Designing a nanobody against an HPr domain-containing protein

The target was an HPr domain-containing protein from Lachnospiraceae, or possibly one domain of it: MTEKRVWFKDSEEVETFVSAAGQCDFEIDILCDHIYIDAKSILGVLGLGLRKELTVKYFGENAKFENTLKNYAVA

The starting binder was a nanobody (VHH): QVQLVESGGGLVQPGGSLRLSCVDSRSGGDIVRANWYRQAPGKERELVAALREDGSIRYADSVKGRFTISRDNAKNTVYLQMRDLKPEDTAVYYCNLRLEGPVIRSPWGQGTQVTVSS

Structure prediction before any mutation:
Amino acid sequence: MTEKRVWFKDSEEVETFVSAAGQCDFEIDILCDHIYIDAKSILGVLGLGLRKELTVKYFGENAKFENTLKNYAVA
Amino acid sequence: QVQLVESGGGLVQPGGSLRLSCVDSRSGGDIVRANWYRQAPGKERELVAALREDGSIRYADSVKGRFTISRDNAKNTVYLQMRDLKPEDTAVYYCNLRLEGPVIRSPWGQGTQVTVSS
Repeated sequence: MTEKRVWFKDSEEVETFVSAAGQCDFEIDILCDHIYIDAKSILGVLGLGLRKELTVKYFGENAKFENTLKNYAVA
Repeated sequence: QVQLVESGGGLVQPGGSLRLSCVDSRSGGDIVRANWYRQAPGKERELVAALREDGSIRYADSVKGRFTISRDNAKNTVYLQMRDLKPEDTAVYYCNLRLEGPVIRSPWGQGTQVTVSS
């Protein structure tokens, strides 16, 4: 399983992330405090909050998504 | 929190067939996305079939032409029909469903074991 930590400055960064997640055939989870949200849902990801550390988890590979993910990675 | 329940696994000989089932007991809206994954011993969990939101279907190359994903919204059930099974198909099979409405995902189920051995 791939697990990455991310941080979003504003809703525009969330939109970019969600758009990239939507192109993946596999499901992508994004979570804070053990609440698992559909990373392909703009409302879900915004509901987790901005300017805080979130965790992205998935099984699969997609180069475009992973390149997008690097822009928001925190460690 | 309600789990996804996978079923239909078993022991079969090479060339055999099985049909796996997946139910989300939260049942609500229609199934809008569905995926089957498998995890062989010592390997990462991998996507084998995806029913996408636009209705299109994708299969892993290793199962294309042998596996068929389908859904029955009346029963809130997704199926994986497996034919011409091979020893390399031996794995625990997991499903993941997305229902119309909720953004919080159902946790992974226990999976169903498929063993292909002569």

The site centred on an acidic patch of the target, formed by D25, E27, D29 and D38. Binder arginines 33 (CDR1), 52 and 58 (CDR2), and 98 and 105 (CDR3) made salt bridges to it. The CDR3 backbone paired with the target strand at Y36 and D38, while framework residues Y37, R45, L47 and W108 together covered target F26 and F59.

All structures were predicted, and the binding changes came from a computational assessment of those interfaces, not from measurement. Numbering runs sequentially along each chain, without an antibody scheme. Every replacement was in the binder, and each mutant was built on and compared with the best design so far, the incumbent.

1. N35D made predicted binding much weaker. In CDR1, N35 had formed a hydrogen bond to target E27, and the mutant could not be placed reliably on the target. Aspartate lacks the amide's hydrogen-bond donor and brings a negative charge, so it probably turned an attraction into a repulsion.

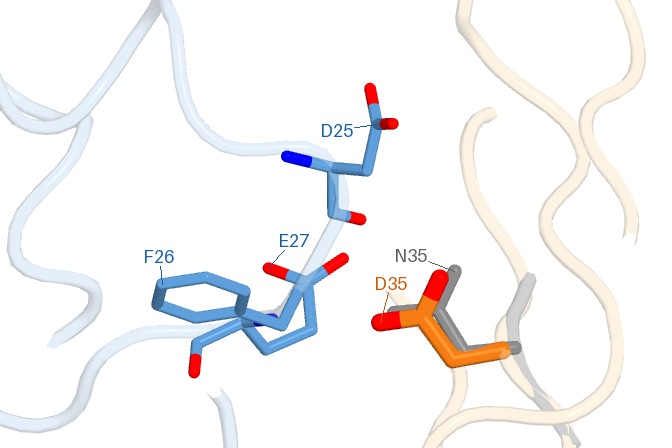
N35D is overlaid on the earlier pose, with the old side chain gray, the new one orange, and target D25, F26 and E27 blue. Each close-up shows one of several predicted models, with close polar atoms joined by dashes; the text counts only contacts that most of the models share.

2. With R33W/V103Q, predicted binding was greatly reduced. Binder R33 had bridged to target E27 and D38, while V103 in CDR3 lay against target G44 and shared a backbone hydrogen bond with D38. No dependable arrangement emerged for the mutant. Losing the positive charge was a plausible cause, but the replacements could not be judged separately.

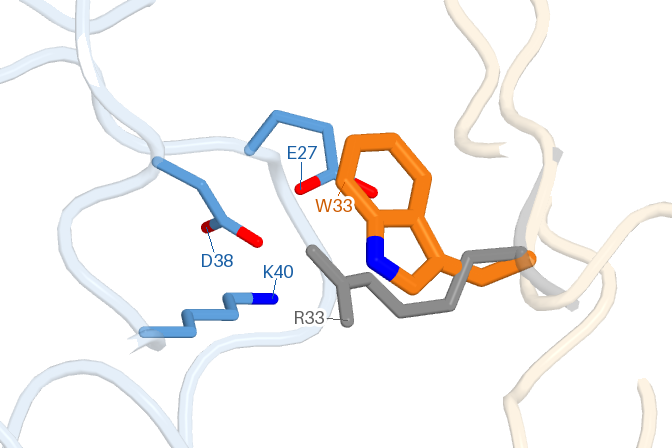
R33W is overlaid on the earlier pose beside target E27, D38 and K40.

3. I104T/R105V, in CDR3, gave much weaker predicted binding. Binder I104 had only grazed target Y36 and I37, whereas R105 made a salt bridge to target D29 and a backbone hydrogen bond to Y36. The mutant's placement was uncertain, and this result alone could not distinguish the added polarity at 104 from the lost charge at 105.

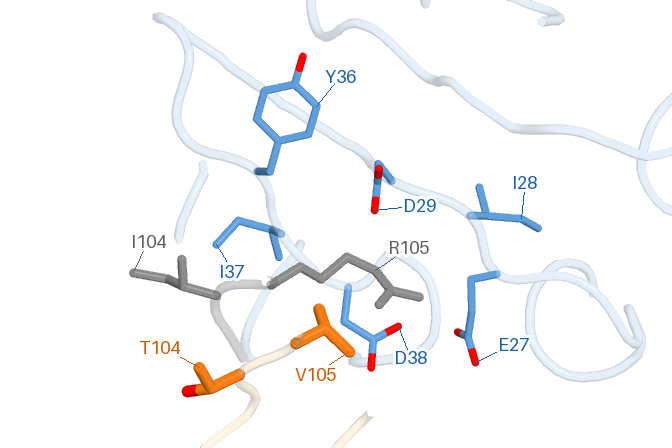
I104T/R105V is superimposed on the earlier pose near target E27 to D29 and Y36 to D38.

4. R33Y/N96Y sharply reduced predicted binding. Tyrosine could not reproduce the salt bridges of binder R33, and it added bulk at CDR3 position 96, where asparagine had brushed target E27. Either might have mattered, and there was no trustworthy complex to inspect.

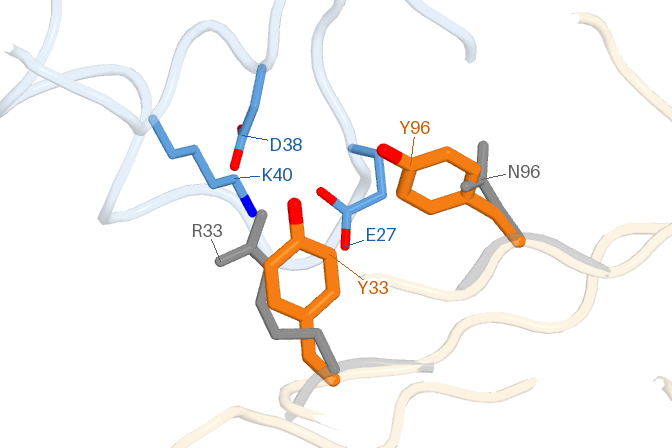
R33Y/N96Y is set on the earlier pose with target E27, D38 and K40.

5. R105V alone improved predicted binding, and this mutant became the incumbent. Valine gave up the salt bridge to target D29, kept the backbone hydrogen bond to Y36, and rested against Y36 and D38. Its beta-branched side chain favors an extended backbone, which may have suited the strand pairing. Binder R98 now reached target E27 and D29 as well as D38. In hindsight, I104T was the likely liability in mutant 3.

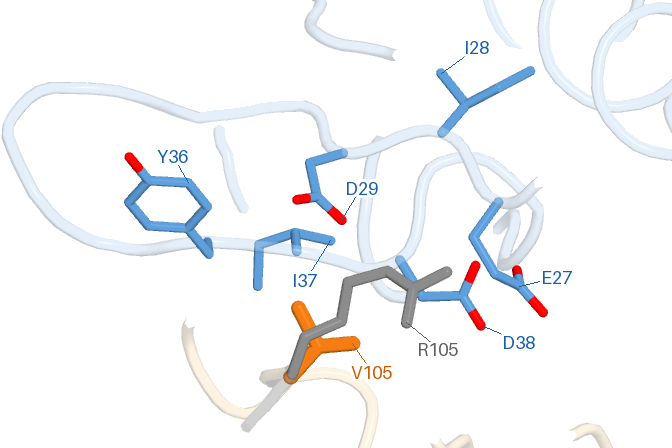
R105V is shown with target E27 to D29 and Y36 to D38.

6. For N96Y/R98L, predicted binding was far weaker than for the new incumbent. Binder N96 had lain against target E27, and R98 had formed salt bridges with E27, D29 and D38. The mutant had no convincing placement. Leucine probably left those acids less well compensated, although N96Y could also have contributed.

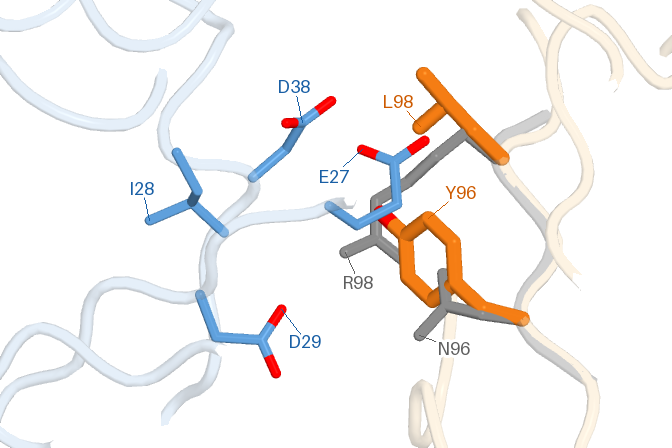
N96Y/R98L is overlaid on the earlier pose near target E27, D29 and D38.

7. R33M/R58D also left predicted binding greatly reduced. It removed the charge that binder R33 offered to target E27 and D38, and put an acid where R58 had paired with target D25. The resulting geometry was unreliable, but both replacements presumably worsened the charge match.

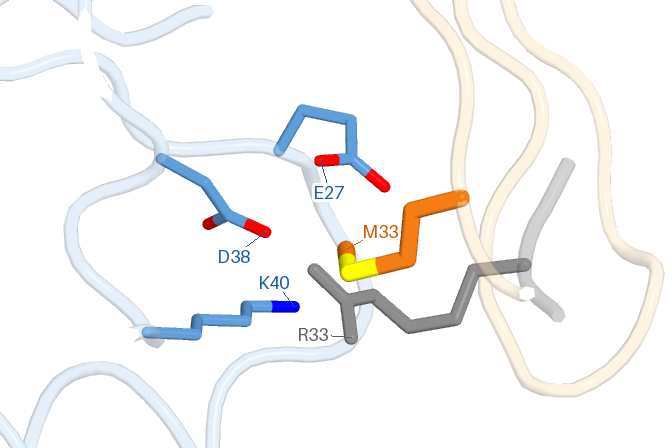
R33M appears beside target E27, D38 and K40.

8. R33K/V103L weakened predicted binding severely, and the complex could not be modelled with confidence. Lysine kept the charge but may not have spanned target E27 and D38 as arginine's broad guanidinium group had. Alternatively, leucine may have fitted less well than valine beside target G44.

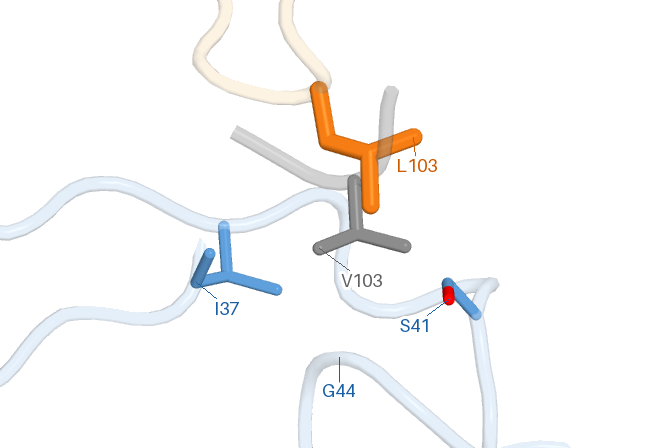
V103L is shown with target I37, S41 and G44.

9. With V103Y/V105R, predicted binding was weaker. Binder Y103 touched target I37, L43 and G44, the restored R105 formed salt bridges with target E27 and D29, and the backbone pairing survived. However, binder R98 lost its bridge to D29 and its packing against E27, and binder I104 lost contact with target I35. The arginines may have competed for the same acids, although the tyrosine's share was not isolated.

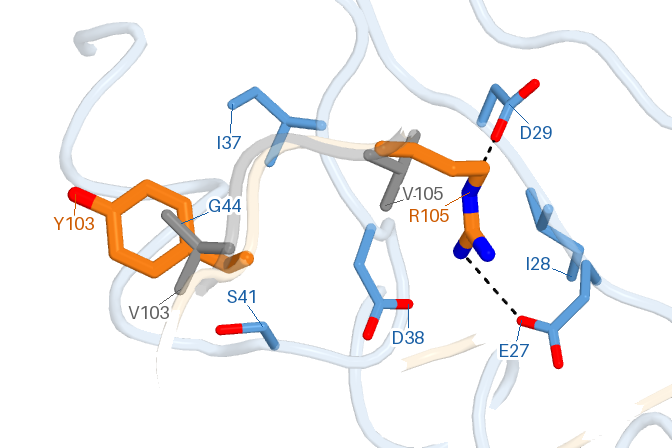
V103Y/V105R is drawn with target E27, D29, I37, D38 and G44.

10. N35D/V105L produced much weaker predicted binding. In the incumbent, N35 hydrogen-bonded to the backbone of target D25, and V105 sat against target Y36 and D38. The mutant's position was unresolved. Since N35D had been damaging by itself, little could be concluded about leucine at 105.

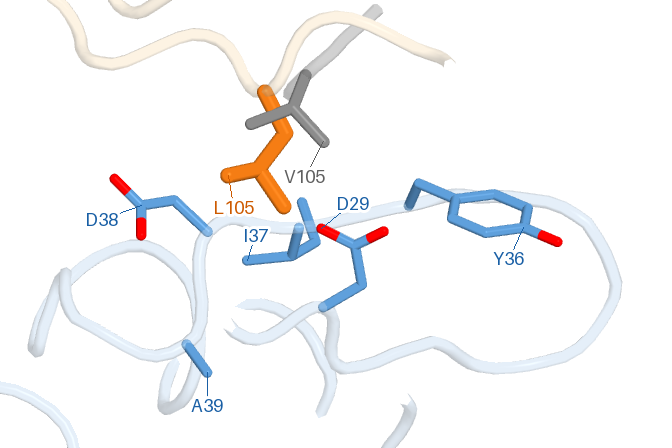
V105L is placed on the earlier pose beside target D29 and Y36 to A39.

11. R52N greatly reduced predicted binding. This CDR2 arginine had made a salt bridge to target D25, and no reliable complex emerged without it. Asparagine is shorter and neutral, and binder R58, which also paired with D25, apparently could not compensate.

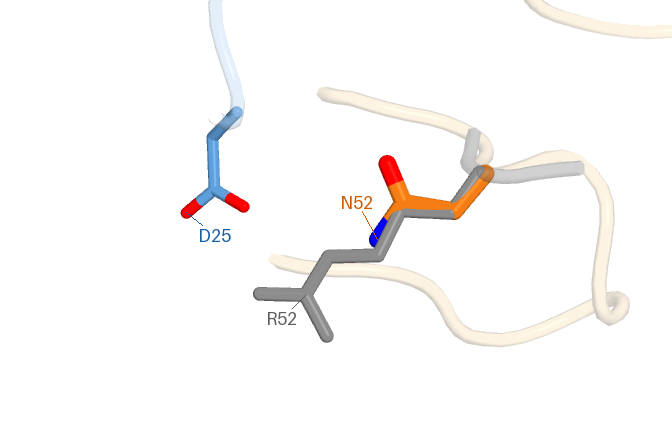
R52N is overlaid on the earlier pose next to target D25.

12. After R33E, predicted binding was far weaker. The nanobody adopted a different pose, in which E33 hydrogen-bonded to target S41 and the backbone of L43. Although R33 had sat close to the like charge of target K40, its salt bridges to E27 and D38 seemingly outweighed that cost, and those acids would be expected to repel glutamate.

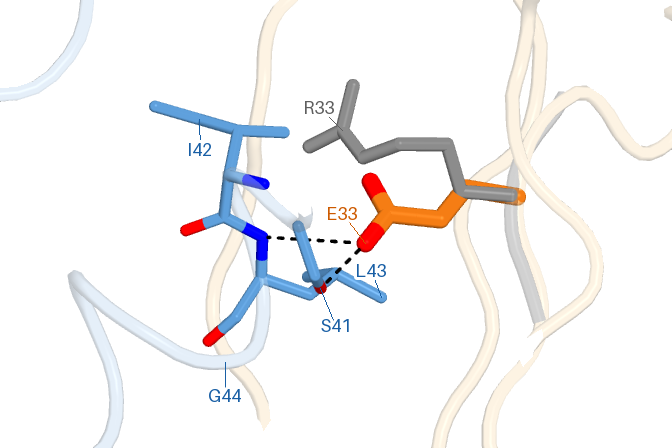
R33E is shown near target S41 to G44, with the old binder superimposed on the new pose.

13. R52T made predicted binding much weaker. Threonine, like asparagine, could not supply the salt bridge to target D25, and the binder's placement again became uncertain. Together these mutants suggested that polarity was insufficient at position 52, which needed arginine's charge, its reach, or both.

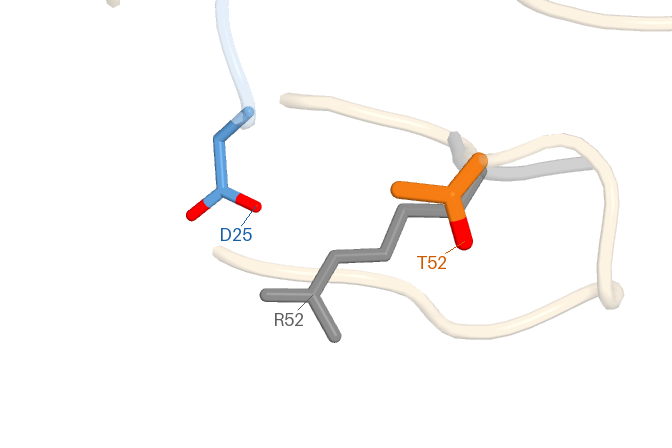
R52T is set on the earlier pose beside target D25.

14. N96R/I104V gave stronger predicted binding, and both replacements joined R105V in the incumbent. Where binder N96 had leaned on target E27, R96 formed a salt bridge with D29. Binder I104 had rested against target I35 and I37, whereas V104 only skimmed Y36 and I37, and binder P107 gained contact with Y36. The added charge beside the acidic patch offered a reasonable explanation, but neither replacement was tested alone.

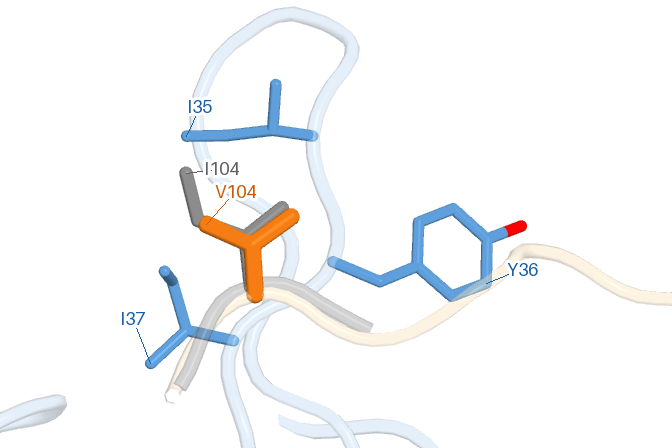
I104V is shown with target I35, Y36 and I37.

15. V103F left predicted binding essentially unchanged, so the incumbent stayed. Phenylalanine kept the backbone hydrogen bond to target D38 and the contact with G44, and also reached I37 and L43. The wider contact brought no clear benefit, suggesting that the backbone bond mattered more here than added bulk.

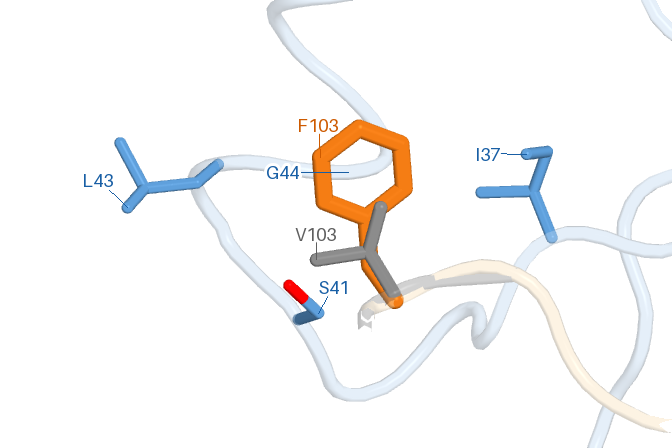
V103F appears with target I37, S41, L43 and G44.

16. With P107V, predicted binding was sharply reduced. This CDR3 proline had lain against target Y36, whereas valine made no lasting contact. The pose shifted, and the backbone hydrogen bonds from binder V103 to target D38 and from binder V105 to target Y36 disappeared. Proline's rigid ring probably helped hold the loop in position for pairing.

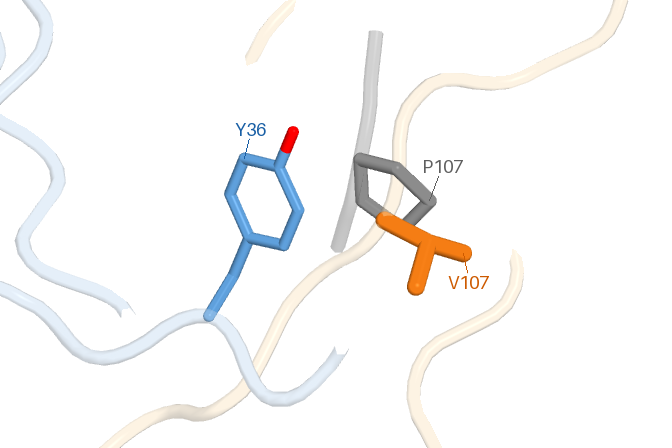
P107V is shown beside target Y36.

17. V103Y made no appreciable difference to predicted binding and was not kept. Tyrosine preserved the backbone bond to target D38 and touched L43 as well as G44. This agreed with the phenylalanine result and pointed to V105R as the likelier problem in mutant 9, although the backgrounds differed.

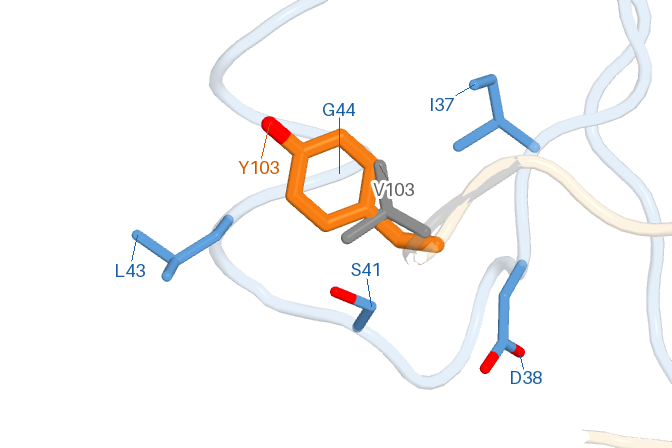
V103Y is drawn with target I37, D38, S41, L43 and G44.

18. V104P/S106P reduced predicted binding. Little changed at these CDR3 positions themselves: 104 still brushed target Y36 and I37, and 106 still had no persistent partner. Elsewhere, binder V103 lost its backbone bond to target D38 and its contact with G44, and binder P107 left target Y36. New contacts from binder R96 to target E27 and binder V105 to target I37 did not compensate. One or both prolines may have distorted the paired segment.

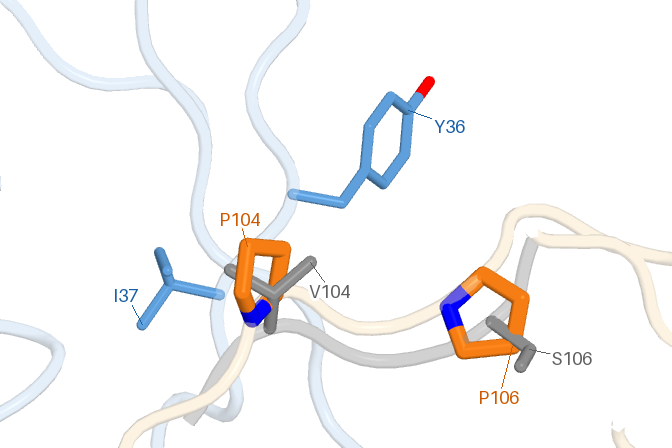
V104P/S106P is shown with target Y36 and I37.

19. R33Y/R52M resulted in far weaker predicted binding. It removed the binder arginines bridging to target E27 and D38 and to D25, and no credible docking remained. Methionine is fairly long but uncharged, though the accompanying replacement at 33 prevented a separate verdict on it.

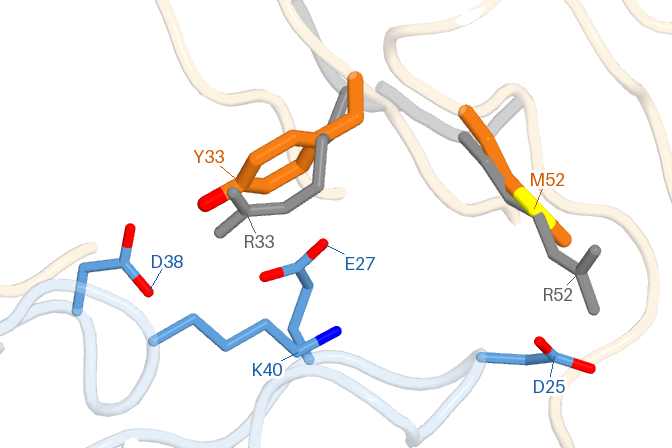
R33Y/R52M is overlaid on the earlier pose near target D25, E27, D38 and K40.

The best design overall was mutant 14, which carried N96R/I104V/R105V relative to the start: QVQLVESGGGLVQPGGSLRLSCVDSRSGGDIVRANWYRQAPGKERELVAALREDGSIRYADSVKGRFTISRDNAKNTVYLQMRDLKPEDTAVYYCRLRLEGPVVVSPWGQGTQVTVSS

Its interface was modelled with confidence, and its predicted binding was much stronger than that of the starting nanobody.

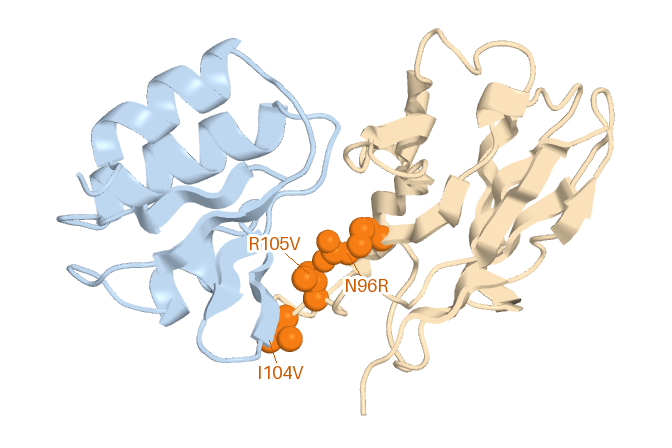
The whole final complex shows the target in pale blue and the binder in pale orange, with side chains that differ from the start as orange spheres.

The predictions favored a binder that met the target's acids with well-placed arginines: R33 at E27 and D38, R52 and R58 at D25, R96 at D29, and R98 among E27, D29 and D38. Single replacements supported this most directly for R33 and R52, and also favored neutral asparagine over aspartate at binder position 35. The framework contacts with target F26 and F59 persisted, but those binder residues were never varied.

The predictions also favored a CDR3 able to pair its backbone with target Y36 and D38. In the binder, that meant valine or an aromatic residue at 103, isoleucine or valine at 104, valine in preference to arginine at 105, and proline at 107. They argued against acids facing the acidic patch, removal of the anchoring arginines, polar threonine at 104, and prolines placed together at 104 and 106.